# A minibinder against a bacterial thioesterase domain-containing protein

The target is a thioesterase domain-containing protein from bacteria.

Target sequence: MNDTSVPEGFKPIKRLAAFMEMLGPIYVKTVGKSHIVALRIDEKHLNIAGIAHGGMLVTLADSALGINLSYHDEPPRRLVTVNLSTDFLQPAKLGDWIEAHVTVQRMGIHLAFASCNLMCGTKHVLRASGVFAVLQAGSTIPSKERFDG

Starting binder sequence: MTVEEMIDEASAIFEEILARRRREQGSSPAAEKFLREVFQDVADEFRDQAGSPRAQEELRQALAEAKALLAAGENDPRKVLRALIRGAEEGMR

Co-folded model of the target and the binder:
Amino acid sequence: MNDTSVPEGFKPIKRLAAFMEMLGPIYVKTVGKSHIVALRIDEKHLNIAGIAHGGMLVTLADSALGINLSYHDEPPRRLVTVNLSTDFLQPAKLGDWIEAHVTVQRMGIHLAFASCNLMCGTKHVLRASGVFAVLQAGSTIPSKERFDG
Amino acid sequence: MTVEEMIDEASAIFEEILARRRREQGSSPAAEKFLREVFQDVADEFRDQAGSPRAQEELRQALAEAKALLAAGENDPRKVLRALIRGAEEGMR
């Protein structure tokens, strides 16, 4: 029987894009300026070997990086991924609560740099690093599209 | 070679390739400003990474790639930027 509890402070993201809805529910906990993005591994997230699909984990990391970079400053800005590297460290299993913890390295004029660790408790599941392009042409995220709206 | 010396050399190569593009194909002041600002972003990231041996090695490799582009007659400065961006990303690892 899978654990369905959600740790204290996490709230479901209300406004997910359709691709992320298929992976949902996705949760966020905001601590200061950081947004910890999380999900519980369910059967739909598993590969044929019965562990969390590597591509799904990469998607979670990419989403967490994007959220933390977009909302780094007010008003939040749209971004697109330019480079993303990942290291798969330990498997994640059915029922695991996975938290994506992001460190923002730099918000430049056109480029943003950040890294991410996917954790299950103290287990390091995945490490990611990324470079994102900050979109300029009228590209703030309106209130109705914010993940916290 | 220090990170700052490598950035200076990469900047000189970037500017030479930019000038080559201007001579051979033209370019707008707005396009050149955008590309210089992208260069500034990645250069600043390497400066932030200056204490990392991995980042130093990645910058050294990106600089070598930029030198090869210049020697080959390249006129697209975006290729220099692409090498630097990849290096800065790898330097975060």
């Amino acid at each position: 029987m899978n654990d369905t509890s959600v740790p204290e402070g996490f709230k479901p993201i209300k406004r997910l894009a359709a691709f992320m809805e298929m992976l949902g529910p996705i949760y966020v906990k905001t601590v200061g300026k950081s947004h910890i993005v999380a999900l519980r591994i369910d059967e739909k997230h598993l590969n044929i070997a019965g562990i969390a699909h590597g591509g799904m984990l990469v998607t979670l990391a990419d989403s967490a990086l994007g959220i933390n970079l977009s909302y780094h400053d007010e008003p939040p800005r749209r971004l697109v991924t330019v480079n993303l590297s990942t290291d798969f460290l330990q498997p994640a299993k059915l029922g695991d609560w996975i938290e994506a913890h992001v460190t923002v390295q730099r918000m430049g004029i056109h480029l943003a740099f950040a890294s991410c660790n996917l954790m299950c408790g103290t287990k390091h599941v995945l490490r990611a690093s990324g470079v994102f392009a900050v979109l300029q042409a009228g590209s703030t995220i309106p209130s109705k599209e914010r993940f916290d709206g | 070679m220090t990170v700052e010396e490598m950035i200076d050399e990469a900047s000189a190569i970037f500017e030479e390739i930019l000038a080559r593009r201007r001579r051979e194909q033209g370019s707008s002041p707005a396009a050149e400003k955008f590309l210089r600002e992208v260069f500034q972003d990645v250069a600043d990231e390497f400066r932030d990474q200056a204490g990392s041996p991995r980042a130093q090695e990645e910058l050294r490799q990106a600089l070598a790639e930029a030198k090869a582009l210049l020697a080959a007659g390249e006129n697209d400065p975006r290729k220099v930027l692409r090498a630097l961006i990849r290096g800065a990303e790898e330097g975060m690892r």

All structures here are computed, so every effect on binding is a prediction rather than a measurement.

## The middle of helix 2

With the binder mutation D41Y, the complex is predicted to form far less readily. D41, on helix 2, lies against target G108, I109 and L111 and hydrogen-bonds to the backbone of I109, H110 and L111. Tyrosine loses those bonds and, in a different pose, meets target H110, A133, V134 and L135. A small carboxylate suits a loop's backbone amides, and this one probably sets the binder's position.

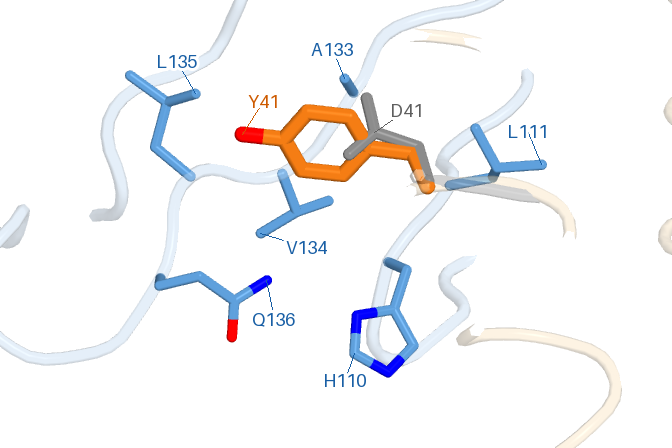
D41Y, with the old binder laid onto the new pose, the old side chain gray, the new one orange, and target H110, L111 and A133 to Q136 blue. In every panel, a dashed line is a polar contact in that particular model; the text counts only contacts that most of the models share.

V42D costs a great deal of predicted affinity. The binder's V42 only grazes target L111 and F113, and with aspartate there no reliable pose emerges. A charge beside these hydrophobic side chains would probably shed water without finding a partner.

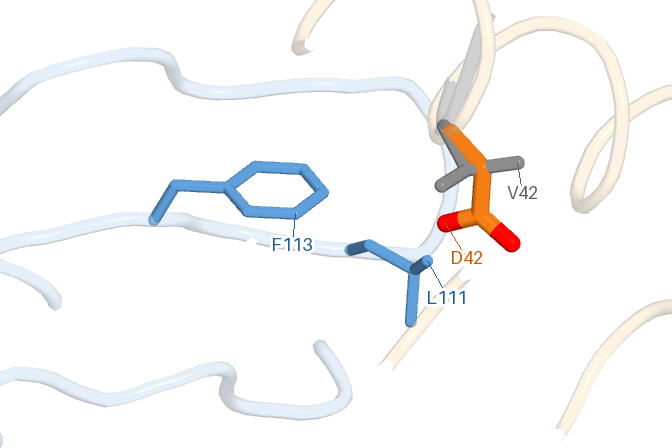
V42D, laid onto the earlier design's pose, with target L111 and F113.

For D41L, the predicted change in binding is a large decrease. Leucine is close to aspartate in shape but cannot hydrogen-bond to the target loop, and the binder's placement becomes uncertain. Filling the space is apparently not enough.

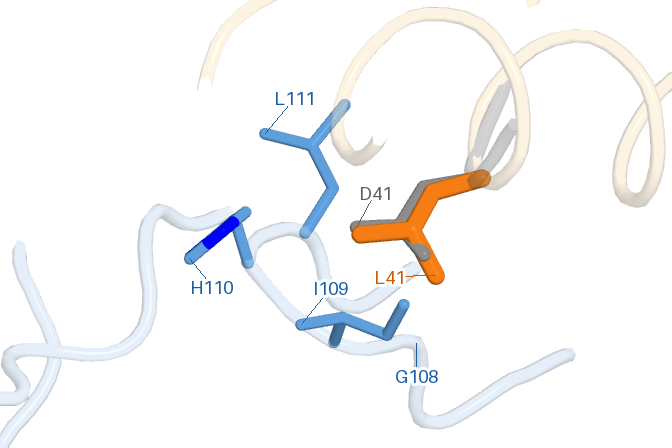
D41L, laid onto the earlier design's pose, with target G108 to L111.

## The helices over the target's strands

With E90P, the modeled complex forms less readily. E90, on helix 4, just brushes target S85, whereas the proline sits against Q105, F113, A114 and S129, with a backbone hydrogen bond to S129. The binder's M92 gives up target Q105, F113 and A114 for D87 and R127, and its E89 gains a hydrogen bond to N83. Proline may distort the helix end, displacing a well-seated methionine.

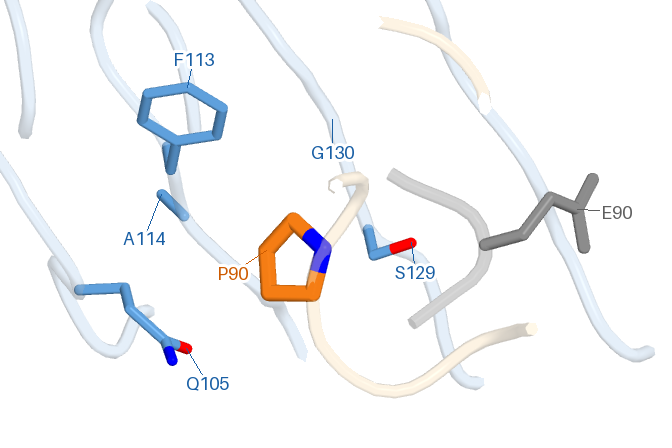
E90P, with the old binder laid onto the new pose, beside target Q105, F113, A114, S129 and G130.

E45F gains predicted affinity and becomes the current lead. E45, on helix 2, rests on target Q105 and F113, with a hydrogen bond to Q105 and a salt bridge to R106. Phenylalanine sacrifices those polar links but keeps the packing, and the binder's V42 and A88 now also settle against F113. I read this as a hydrophobic cluster closing around the target's ring, worth more than the lost bonds.

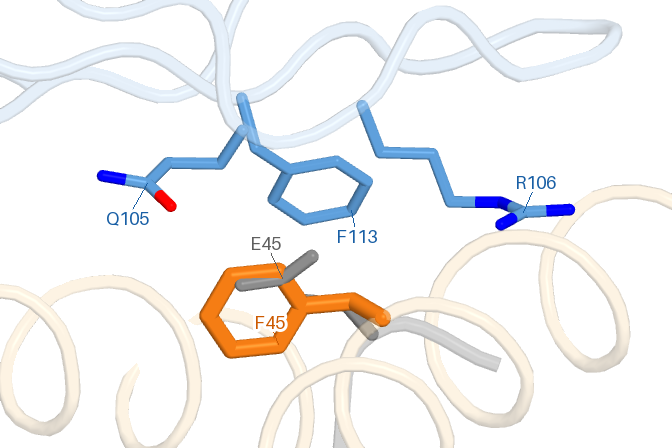
E45F with target Q105, R106 and F113.

On this F45 background, A66V makes essentially no difference to predicted binding. Neither residue at this helix 3 position keeps steady contact with the target. A hydrogen bond appears between binder R93 and target S85, without evident benefit, and A66 stays.

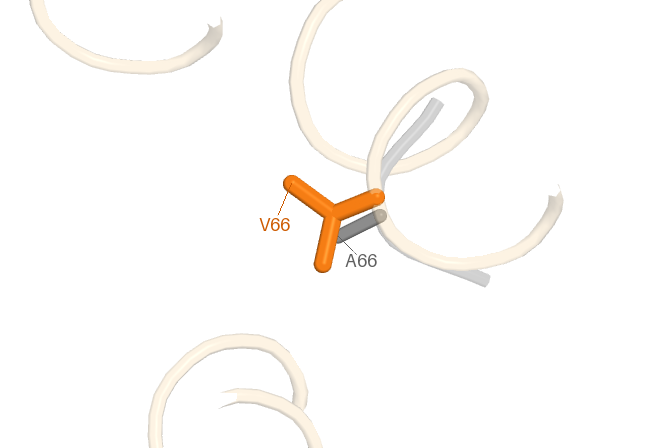
A66V, with no target residue close enough to be drawn.

## Helix 2 along the target loop and R106

With D41E, the complex is expected to form less readily than with the current lead. Glutamate retains the backbone hydrogen bonds to target I109, H110 and L111, but its packing shifts from L111 to H110, and the binder's E37 comes off I109. The extra methylene probably crowds the fit. Given the tyrosine and leucine results, this site seems to need both the carboxylate and aspartate's short reach.

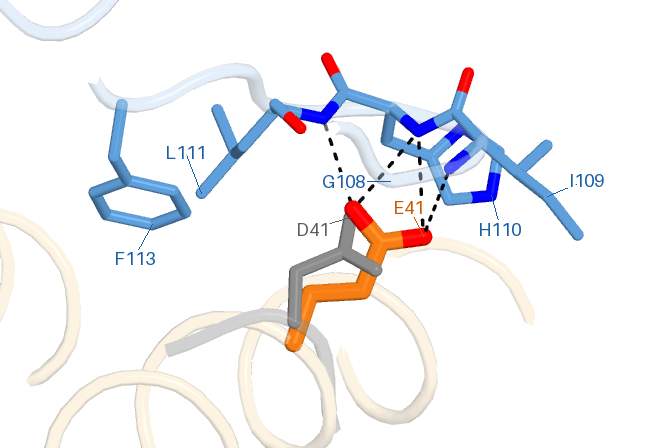
D41E with target G108 to L111 and F113.

Predicted affinity falls sharply as a result of E37K. A helical turn before D41, the binder's E37 leans on target I109 and hydrogen-bonds to H110. Lysine still touches H110 but loses both that bond and the I109 contact. Its amine cannot act as an acceptor, which may be what the histidine needs.

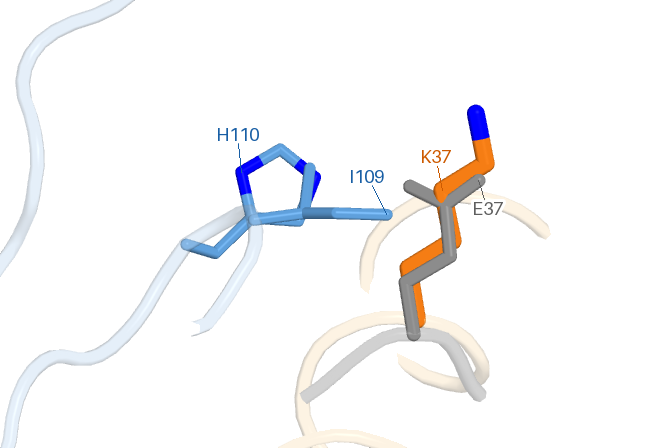
E37K with target I109 and H110.

For D44E, the predicted change in binding is negligible. The binder's D44 lies against target R106 and forms a salt bridge with it in the current lead. Glutamate does the same, so the arginine seems flexible enough for either length.

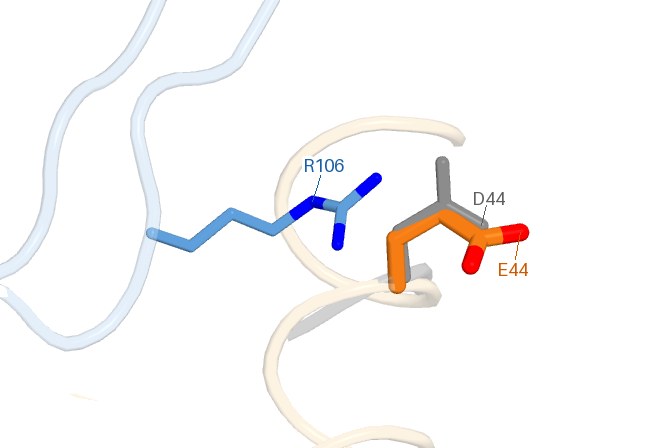
D44E with target R106.

With D44G, the complex is predicted to form about as readily. Glycine loses the salt bridge and hardly reaches target R106. That pairing therefore looks dispensable, perhaps because the binder's D48 also engages the arginine. Neither mutation at position 44 is kept.

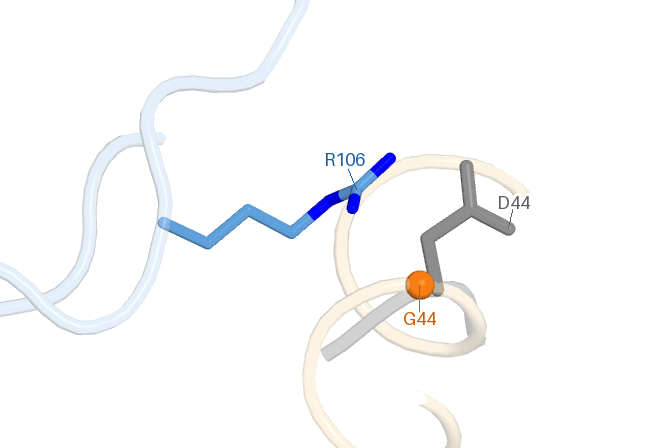
D44G with target R106.

E37P brings a heavy loss of predicted affinity. Like lysine, proline keeps some contact with target H110 while losing the hydrogen bond and the packing on I109. It may also strain helix 2, but the missing interactions are the common thread.

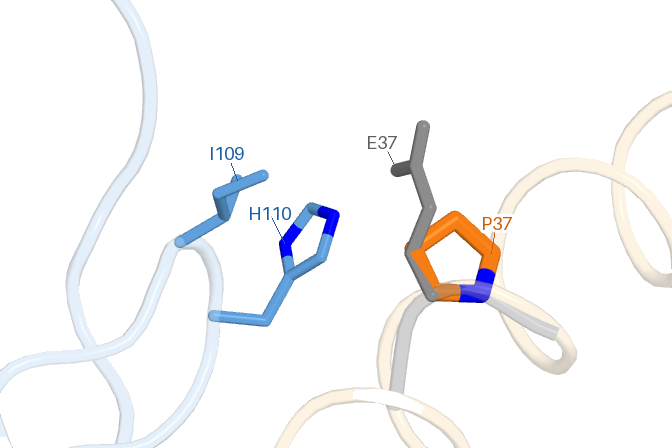
E37P with target I109 and H110.

The predicted effect of D48N on binding is a decrease. D48, farther along helix 2, packs and forms a salt bridge with target R106, whereas asparagine only skims Q105 and R106. Since the side chains are nearly the same size, the lost charge is the likely cause, and this acid seems to matter more than D44.

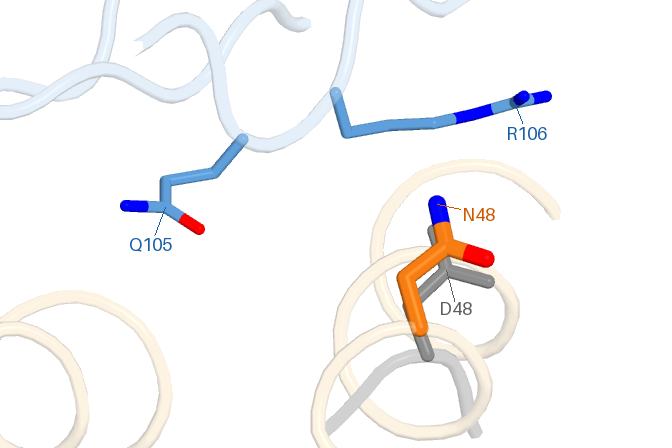
D48N with target Q105 and R106.

With E37F, the modeled complex forms much less readily. The ring touches target H110, but the hydrogen bond and I109 contact go again, and the binder's V38 loses H110 too. Basic, cyclic and aromatic replacements all fare badly, which points to glutamate's own interactions with the loop.

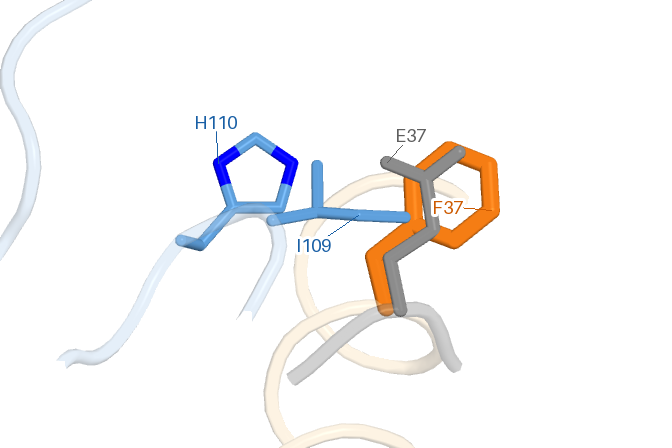
E37F with target I109 and H110.

## Helix 4 and the neighboring face of helix 2

Much predicted affinity is lost through I85F. The binder's I85, on helix 4, sits on target L111 and V131, and phenylalanine extends that reach to V82 and N83. Meanwhile binder V38 leaves target L111, V42 leaves F113, and E89 loses its hydrogen bond to target S85. The bulky ring probably props the neighboring residues off the surface.

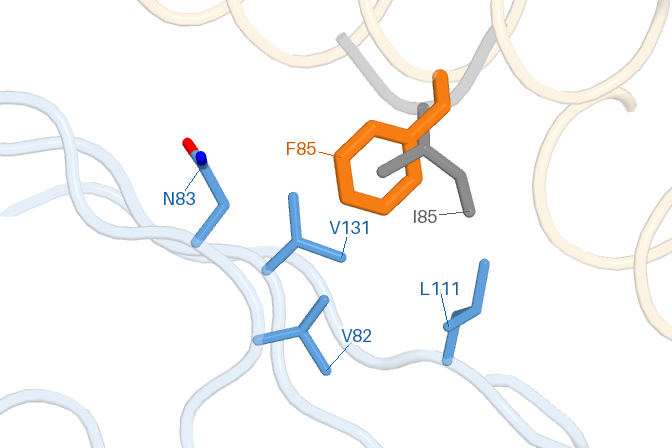
I85F with target V82, N83, L111 and V131.

For E89A, the predicted change in binding is an increase, and this variant becomes the current lead, carrying F45 with it. The binder's E89 packs against target N83, S85 and V131 and hydrogen-bonds to S85 and S129. Alanine keeps only a contact with N83 and the backbone bond to S129. The binder's E90 takes over bonding to target S85, while D44 loses its salt bridge. The contacts alone do not explain the gain; perhaps burying the glutamate costs more than its bonds repay.

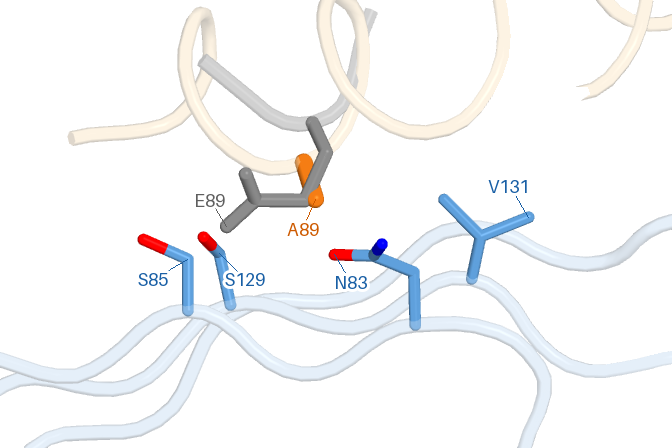
E89A with target N83, S85, S129 and V131.

With D48E added to F45 and A89, the complex is expected to form about as readily. Glutamate preserves the salt bridge to target R106 and adds some packing, and the binder's D44 regains its own bridge. Set beside D48N, this suggests that charge matters here more than length. D48 stays.

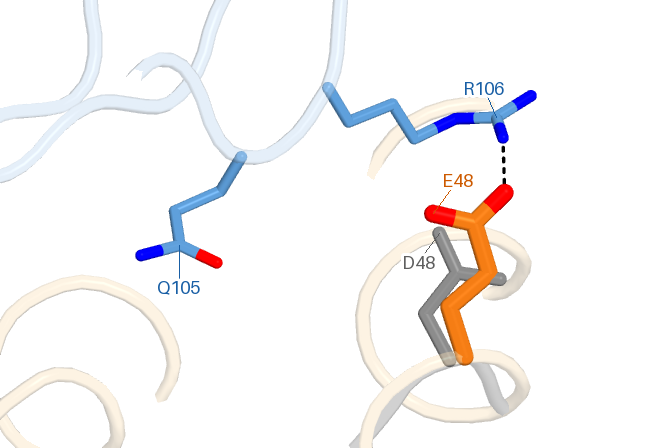
D48E with target Q105 and R106.

Predicted affinity is neither appreciably gained nor lost through V42L. The binder's V42 rests on target F113, and leucine reaches L111 as well, to no clear advantage. In light of V42D, the position seems to want a nonpolar side chain, with some latitude in size. Valine is retained.

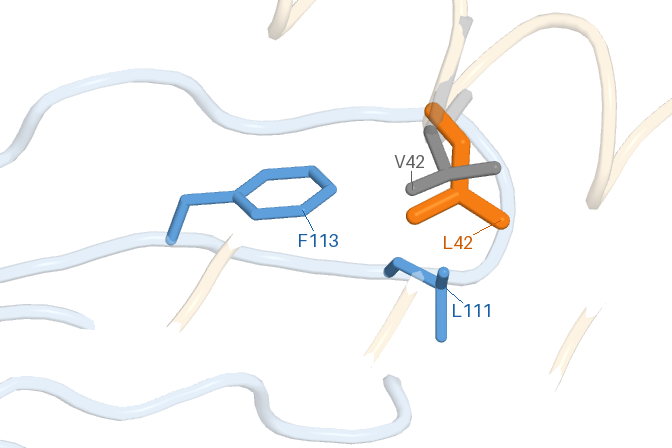
V42L with target L111 and F113.

For I85V, the computed change in binding is close to none. The binder's I85 now touches target V82, L111 and V131, while valine keeps only V131, and D44 again bridges to R106. The site apparently tolerates a little spare room better than phenylalanine's bulk, and isoleucine stays.

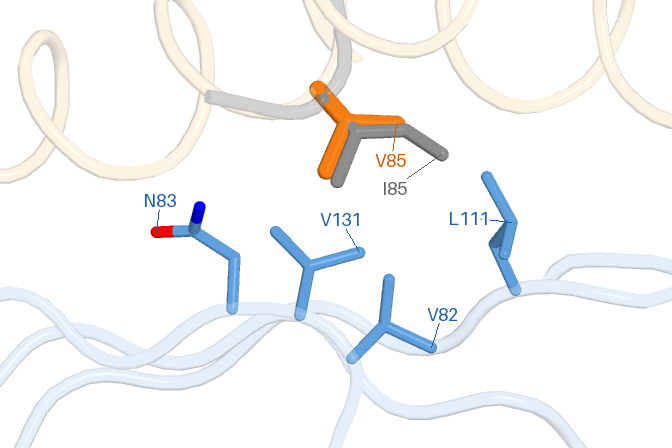
I85V with target V82, N83, L111 and V131.

## What this target wants from a binder

The best design overall carries E45F and E89A. It is predicted to bind far better than the starting design, with a confidently modeled interface.

Final binder sequence: MTVEEMIDEASAIFEEILARRRREQGSSPAAEKFLREVFQDVADFFRDQAGSPRAQEELRQALAEAKALLAAGENDPRKVLRALIRGAAEGMR

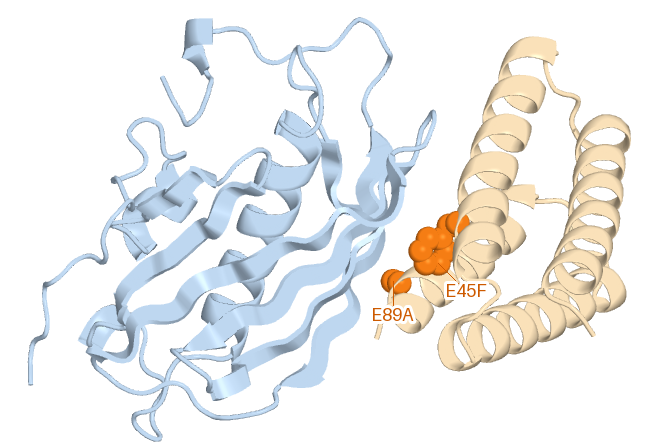
The whole final complex, target pale blue and binder pale orange, with side chains that differ from the start as orange spheres.

At the target's G108 to L111 stretch, the predictions favor precise polar contacts: aspartate at binder position 41 for the backbone, and glutamate at 37 for H110. Every replacement tried at either position lowers predicted binding, even D41E.

Over target L111, F113 and V131, they favor a close hydrophobic fit, with phenylalanine at binder position 45, valine or leucine at 42, and isoleucine or valine at 85. The binder's F34, V38, A88 and M92 add packing, though none is tested by mutation. Alanine is preferred to glutamate at binder position 89, against the target's strands. Target R106 calls for an acid of either length at binder position 48, while position 44 is permissive.

The models argue against a negative charge at binder position 42, an aromatic ring at 85, a neutral amide at 48, and proline at 90, where it appears to unseat M92.